User: The target is the bacterial Antitoxin SocA-like Panacea domain-containing protein.

Target sequence: MASVHDVAAYILKHHGRMTTMKLQKLCYYSQGWSLAWDGVPLFDDEIQAWANGPVVYALFKEHRGKFTVEDWPRGNVDHLTQDQRETIDAVIEAYGALTGQQLSDKTHRERPWREARGTTPVGEASQAVVDLDTMQEYFGGLDELS

Starting binder sequence: VKIAGYEDARFEEQPNNVIQLVTERDGERVVLDSINLADYGNGLSPAQIRRAREIAATDDEEALARFLEEQQ

Reply: All structures and binding outcomes here are a computer model's predictions, not measurements.

User: The first trial is A38S. Binder Ala38, in a loop, only grazes target Gly123 and Ala125. How does the substitution affect the thermodynamic favourability of binding?

Reply: It is predicted to be essentially unaffected, so the starting design remains the running best. Ser38 hydrogen-bonds to the backbone of target Gly123, but this may merely replace a bond to water.

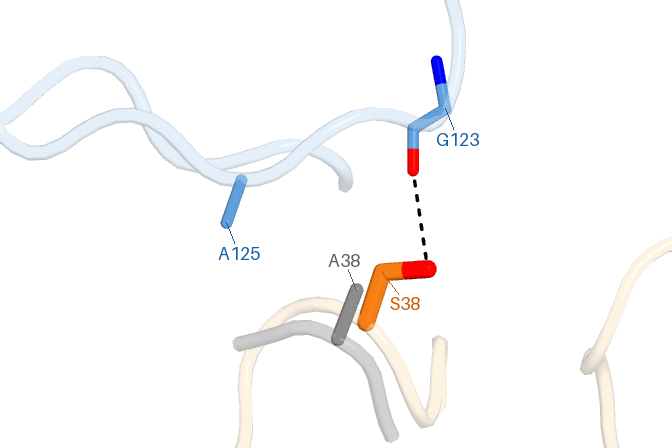
A38S is shown with the old side chain in gray, the new one in orange, and target Gly123 and Ala125 in blue. Only one of the repeated predictions is pictured each time, with dashes for its possible hydrogen bonds; the text goes by what most predictions agree on, which may be fewer bonds.

User: Asn36, on the binder's third strand, rests against target Ala51. Describe the change in predicted affinity from N36Y.

Reply: Predicted affinity rises sharply, and N36Y joins the running best. Tyr36 keeps target Ala51 and also reaches Asn52 and Gly123, so its broad ring probably helps by bridging two target loops. Nearby, binder Ala38 settles against target Glu124 and Ala125, while binder Ser34 loses its side-chain hydrogen bond to target Asn52 and gains a backbone one to Gln101.

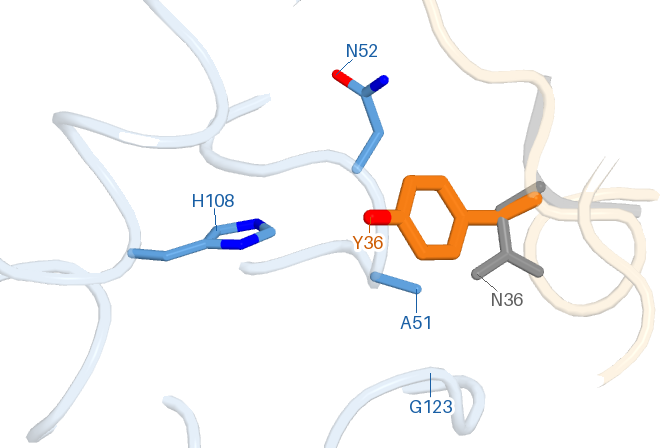
N36Y is shown with target Ala51, Asn52, His108 and Gly123.

User: Ala65, in the binder's second helix, lies against target Gly65, Lys66 and Phe67. After A65K, does the binder bind more or less avidly?

Reply: Less avidly, the prediction suggests, so alanine stays. The new lysine touches only target Gly65. Binder Ile3 picks up target Phe67, but binder Asp33 loses target Gly100. A methyl group likely fits this loop better than a long, charged chain.

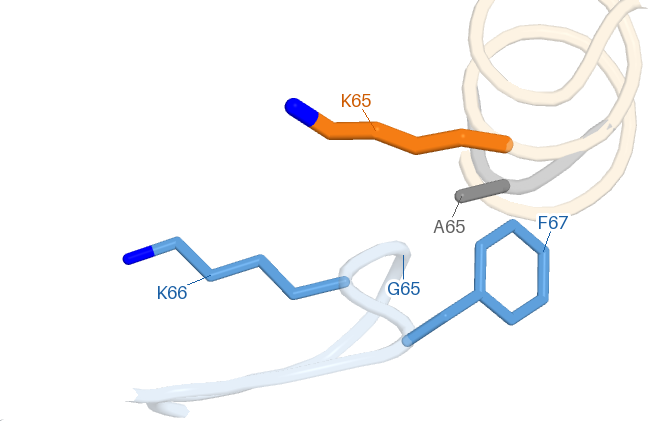
A65K is shown with target Gly65, Lys66 and Phe67.

User: With Tyr36 in place, binder Ala38 sits against target Glu124 and Ala125. Does A38S now make the binder stick better?

Reply: No, predicted binding stays roughly where it was, and the substitution is not kept. Ser38 again bonds to the backbone of target Gly123, apparently an even trade for alanine's packing.

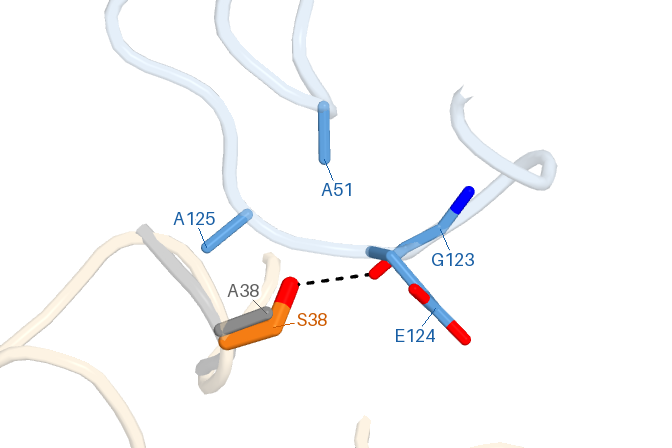
A38S is shown with target Ala51, Gly123, Glu124 and Ala125.

User: Binder loop residue Asp39 presses against target Trp50 and Ala51 and hydrogen-bonds to the backbone of Ala51 and Asn52. What does D39M do to the favourability of binding?

Reply: Computed favourability drops steeply, so Asp39 stays. Met39 only brushes target Asn52, His108 and Val122, and the binder shifts position, losing the backbone bond between its Leu32 and target Gly100. The aspartate probably anchors this target loop by accepting hydrogen bonds from backbone amides, a job methionine does poorly.

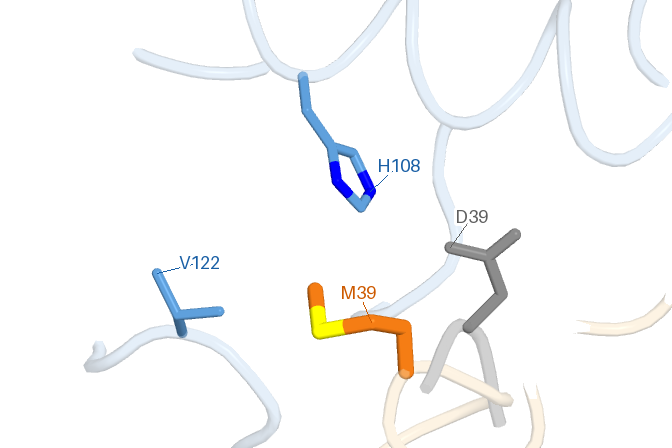
D39M is shown with target His108 and Val122, the old binder overlaid on the new pose.

User: Ser34, on the binder's third strand, hydrogen-bonds through its backbone to target Asn52 and Gln101, and through its hydroxyl to Gln101. How does predicted affinity change with S34T?

Reply: Predicted affinity falls, and serine is retained. Thr34 keeps the other bonds but loses the one from its backbone to target Gln101. Farther off, binder Glu69 and Gln72 lose target Gly65 and Arg64, respectively. The added methyl may hinder the strand's close approach.

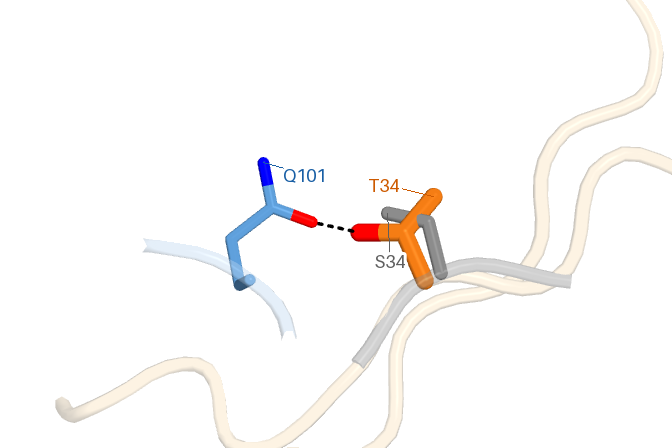
S34T is shown with target Gln101.

User: On the same strand, binder Leu32 forms backbone-to-backbone hydrogen bonds with target Gly100 and Gln101. Is binding more or less avid after L32Y?

Reply: Apparently neither; modelled binding looks unchanged, and Leu32 stays. Tyr32 makes the same bonds, which need no particular side chain and probably explain the tolerance. Changes elsewhere, such as binder Ala4 meeting target Arg17 and binder Ala38 leaving target Ala125, bring no clear net gain.

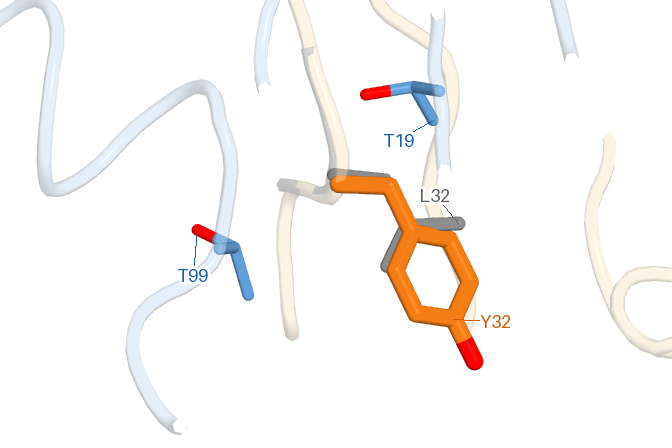
L32Y is shown with target Thr19 and Thr99.

User: Binder Tyr36 spans target Ala51, Asn52 and Gly123. Does Y36D make the binder hold on better?

Reply: No, predicted binding is far worse, so Tyr36 remains. The variant cannot be placed reliably on the target, leaving its contacts unknown. A short, charged aspartate presumably cannot supply the packing that seems to favour tyrosine over asparagine here.

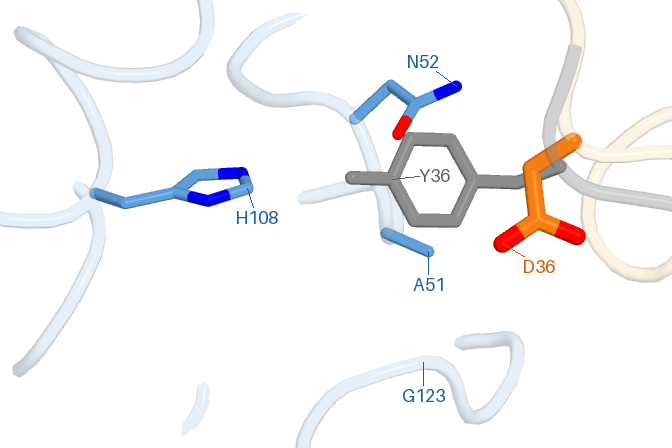
Y36D is shown with target Ala51, Asn52, His108 and Gly123.

User: Binder Asp39 holds the target loop from Trp50 to Asn52. How is thermodynamic favourability affected by D39S?

Reply: It goes down greatly in the prediction, and Asp39 is kept. Ser39 touches target Ala125 instead of bonding to that loop, and binder Ala38 loses target Glu124 and Ala125. With both serine and methionine faring badly, the site seems to need a carboxylate's reach and bonding, beyond mere polarity or bulk.

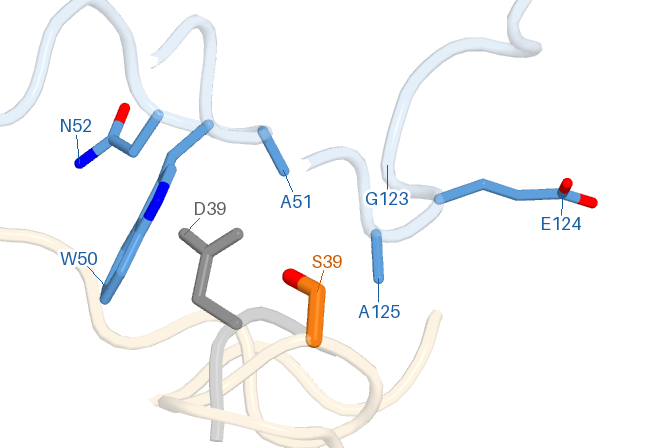
D39S is shown with target Trp50, Ala51, Asn52, Gly123, Glu124 and Ala125.

User: Asp33, on the binder's third strand, hydrogen-bonds to target Thr19 and lies against Thr19, Met21 and Gly100. Describe the effect of D33N on predicted affinity.

Reply: Predicted affinity falls a long way, so Asp33 stays. Asn33 touches target Met21 and Phe67 but has no bond to Thr19, and binder Ile3 and Tyr6 lose target Thr68. Since the two side chains are similar in size, the likely cause is the lost charge or the replacement of an acceptor oxygen with a donor group.

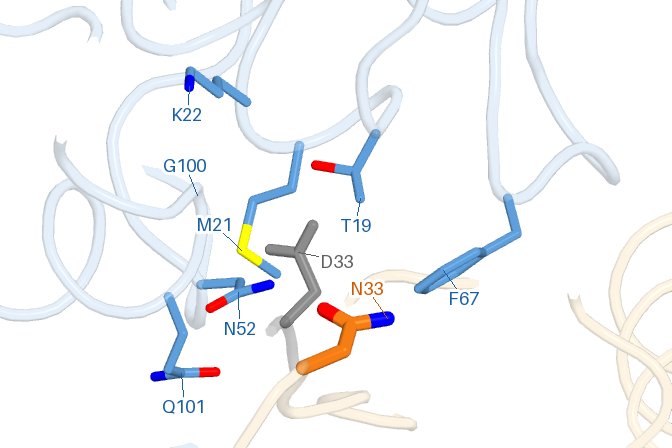
D33N is shown with target residues including Thr19, Met21, Lys22, Phe67 and Gly100.

User: Binder Ser34 bonds to target Asn52 and Gln101. After S34H, is the target bound more or less avidly?

Reply: Much less avidly, by the prediction, and serine stays. His34 keeps the backbone bond to target Asn52, lies against Gln101 and Ser104, and bonds to Ser104. The hydrogen bonds to target Gln101 are gone, however, and the ring's new contacts apparently cannot make up for them.

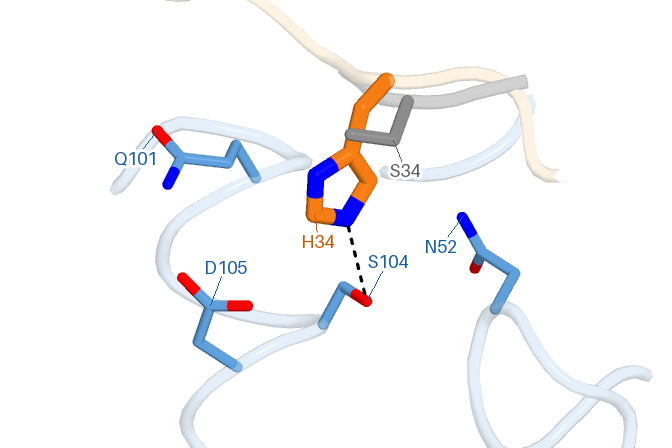
S34H is shown with target Asn52, Gln101, Ser104 and Asp105.

User: Asn16, in a binder loop, has no lasting contact with the target. Does N16D improve binding?

Reply: No, binding is expected to stay about level, and the running best is unchanged. Asp16 also makes no consistent contact, so its charge probably lies too far away to matter.

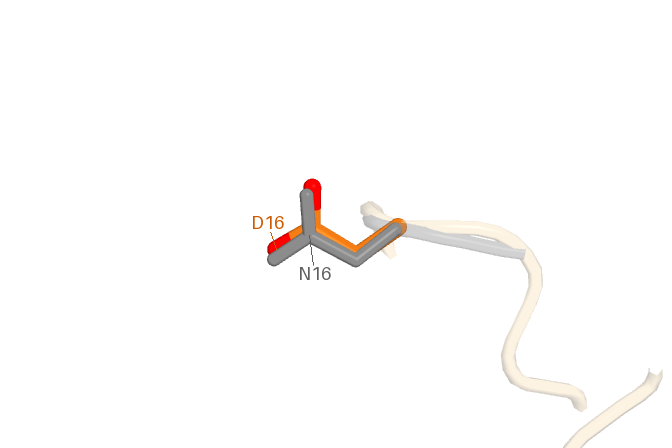
N16D is shown with no target residue near enough to draw.

User: Glu69, in the binder's second helix, rests on target Arg64 and Gly65. How does the favourability of binding respond to E69Y?

Reply: Predicted favourability goes up, and E69Y is carried forward. Tyr69 keeps target Gly65 and meets Phe60 in place of Arg64, which binder Gln72 also leaves. Packing between the aromatic side chains plausibly buries enough nonpolar surface to outweigh those losses.

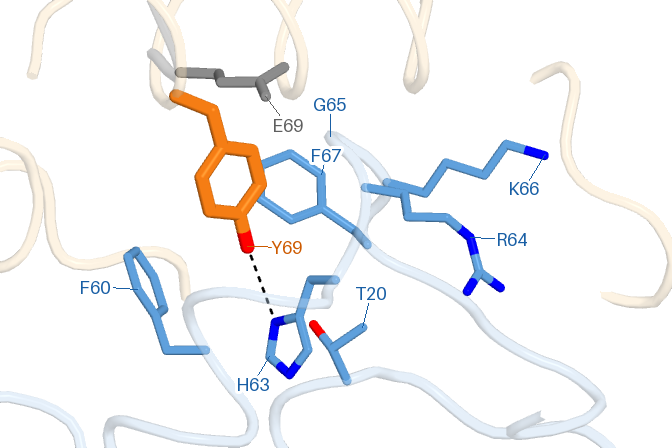
E69Y is shown with target residues including Phe60, Arg64 and Gly65.

User: Phe11, on the binder's first strand, makes only glancing contact with target Phe67. What change in predicted affinity follows F11L?

Reply: Predicted affinity rises, and F11L enters the running best. Leu11 has no persistent target contact, so its own contacts do not explain the gain. Binder Lys2 and Ile3 now engage target Arg17, Lys2 partly through a backbone hydrogen bond. Meanwhile binder Glu61 loses a bond to target Phe67, and binder Leu64 and Ala65 lose some packing on that loop. The smaller side chain may let the binder's N-terminus settle differently.

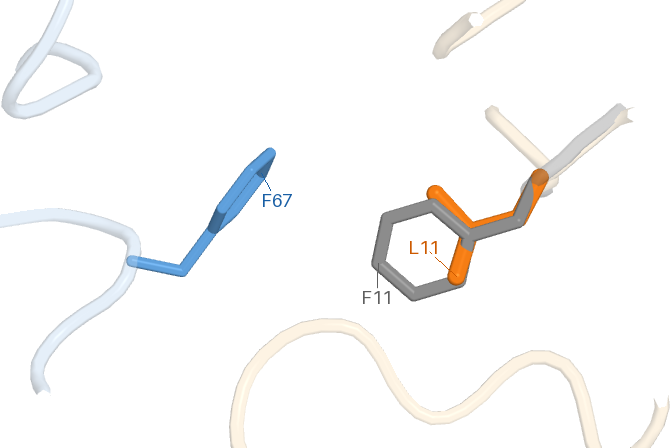
F11L is shown with target Phe67.

User: Glu62, in the binder's second helix, hydrogen-bonds to the backbone of target Phe67 and Thr68 and leans on Phe67. Does E62W leave binding more or less avid?

Reply: Far less avid in the model, so Glu62 is retained. Trp62 merely skims target Gly65. Some packing returns, including binder Leu64 on target Phe67, but binder Lys2 and Ile3 let go of target Arg17. A bulky indole probably cannot replace the carboxylate's hold on the backbone.

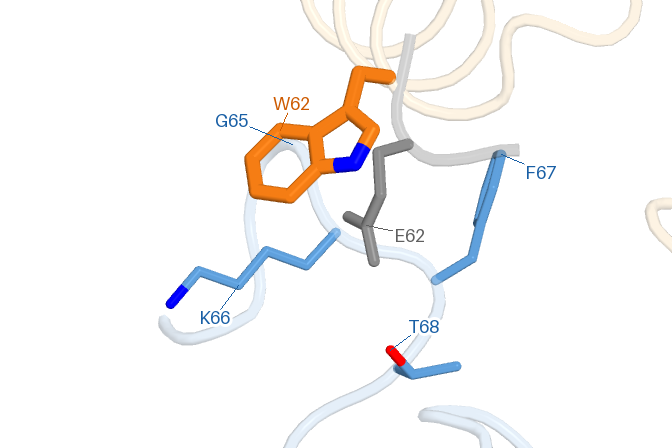
E62W is shown with target Gly65, Lys66, Phe67 and Thr68.

User: Its helix neighbour, binder Glu61, lies against target Phe67. Does E61T make the binder stick better?

Reply: No, it makes predicted binding much worse, and Glu61 stays. Thr61 hardly reaches target Phe67, and binder Asp33 and Ile35 lose target Met21, although binder Ala65 gains target Gly65 and Lys66. Threonine is shorter, and its branching suits helices poorly; either could contribute.

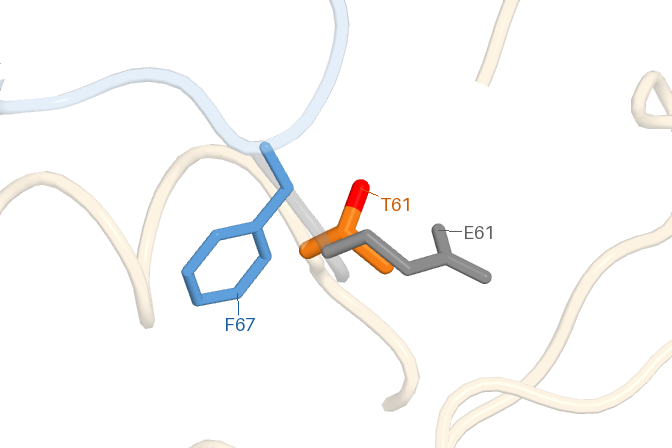
E61T is shown with target Phe67.

User: Binder Ser34 still bonds to target Asn52 and Gln101. How does S34L affect thermodynamic favourability?

Reply: Computed favourability goes down sharply, so Ser34 remains. Leu34 keeps the backbone bond to target Asn52 but touches Gln101 without bonding, and binder Leu32 also loses its bond to that glutamine. Together with threonine and histidine, this suggests a tight site where extra bulk is costly, especially without the hydroxyl.

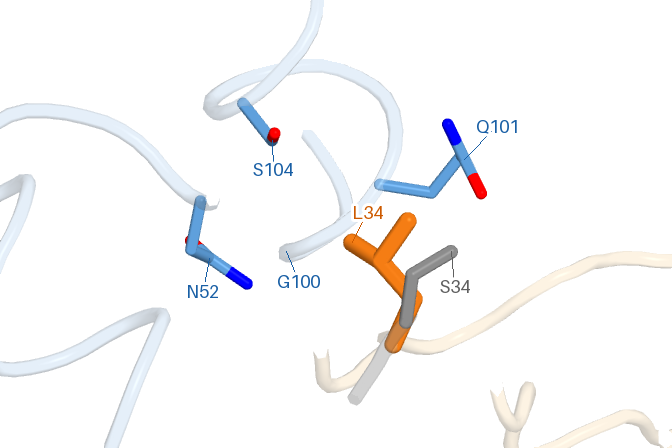
S34L is shown with target Asn52, Gly100, Gln101 and Ser104.

User: With Leu11 and Tyr69 present, binder Asp39 still contacts target Trp50 and bonds to Ala51 and Asn52. Describe the change in predicted affinity from D39M in this setting.

Reply: Predicted affinity again falls heavily, and Asp39 stays. Met39 rests on target Asn52 without the hydrogen bonds, the binder moves, and its Lys2 and Ile3 lose target Arg17. The intervening gains apparently do not make this anchor dispensable.

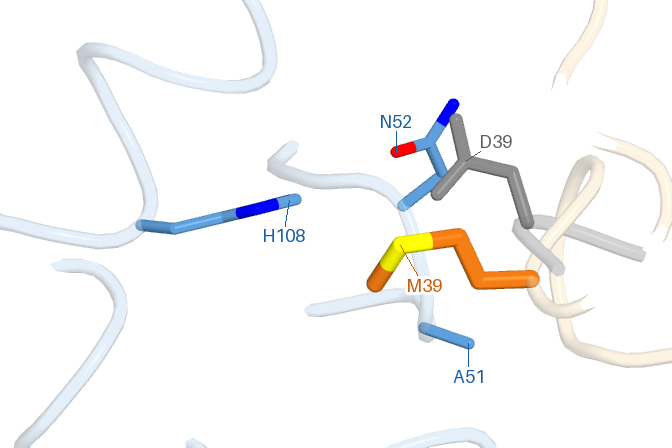
D39M is shown with target Ala51, Asn52 and His108, the old binder overlaid on the new pose.

User: Which design is best overall?

Reply: The one carrying N36Y, E69Y and F11L. It is predicted to bind far better than the start, with a confidently modelled interface.

Final sequence: VKIAGYEDARLEEQPNNVIQLVTERDGERVVLDSIYLADYGNGLSPAQIRRAREIAATDDEEALARFLYEQQ

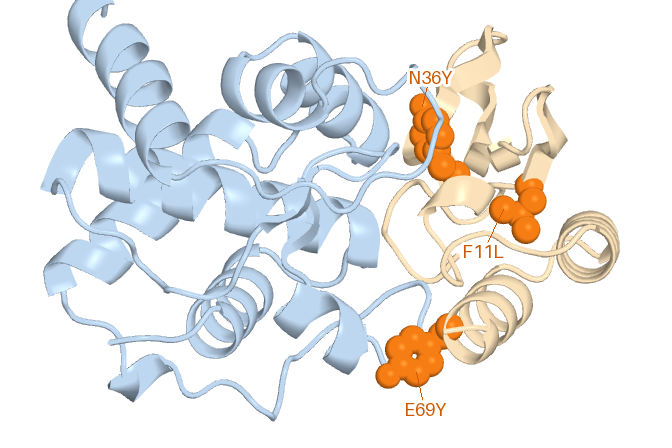
The final complex is shown with the target pale blue, the binder pale orange, and side chains that differ from the start as orange spheres.

User: What does this target want from a binder?

Reply: The predictions favour carboxylates at binder position 39 for the backbone of target Ala51 and Asn52, at 33 for target Thr19, and at 62 for the backbone of target Phe67 and Thr68. They also favour a small serine at 34, bonding to target Gln101 alongside the backbone of binder residue 32.

Around these anchors, they favour tyrosine at binder position 36, across target Ala51, Asn52 and Gly123, and at 69, against target Phe60. Near target Phe67, they prefer the binder's compact Ala65, its long Glu61 and, probably indirectly, Leu11 over phenylalanine.

The substitutions tried at binder positions 16, 32 and 38 make little predicted difference. The changes to avoid are replacing the anchoring carboxylates, enlarging Ser34, or placing aspartate at 36, threonine at 61 or lysine at 65.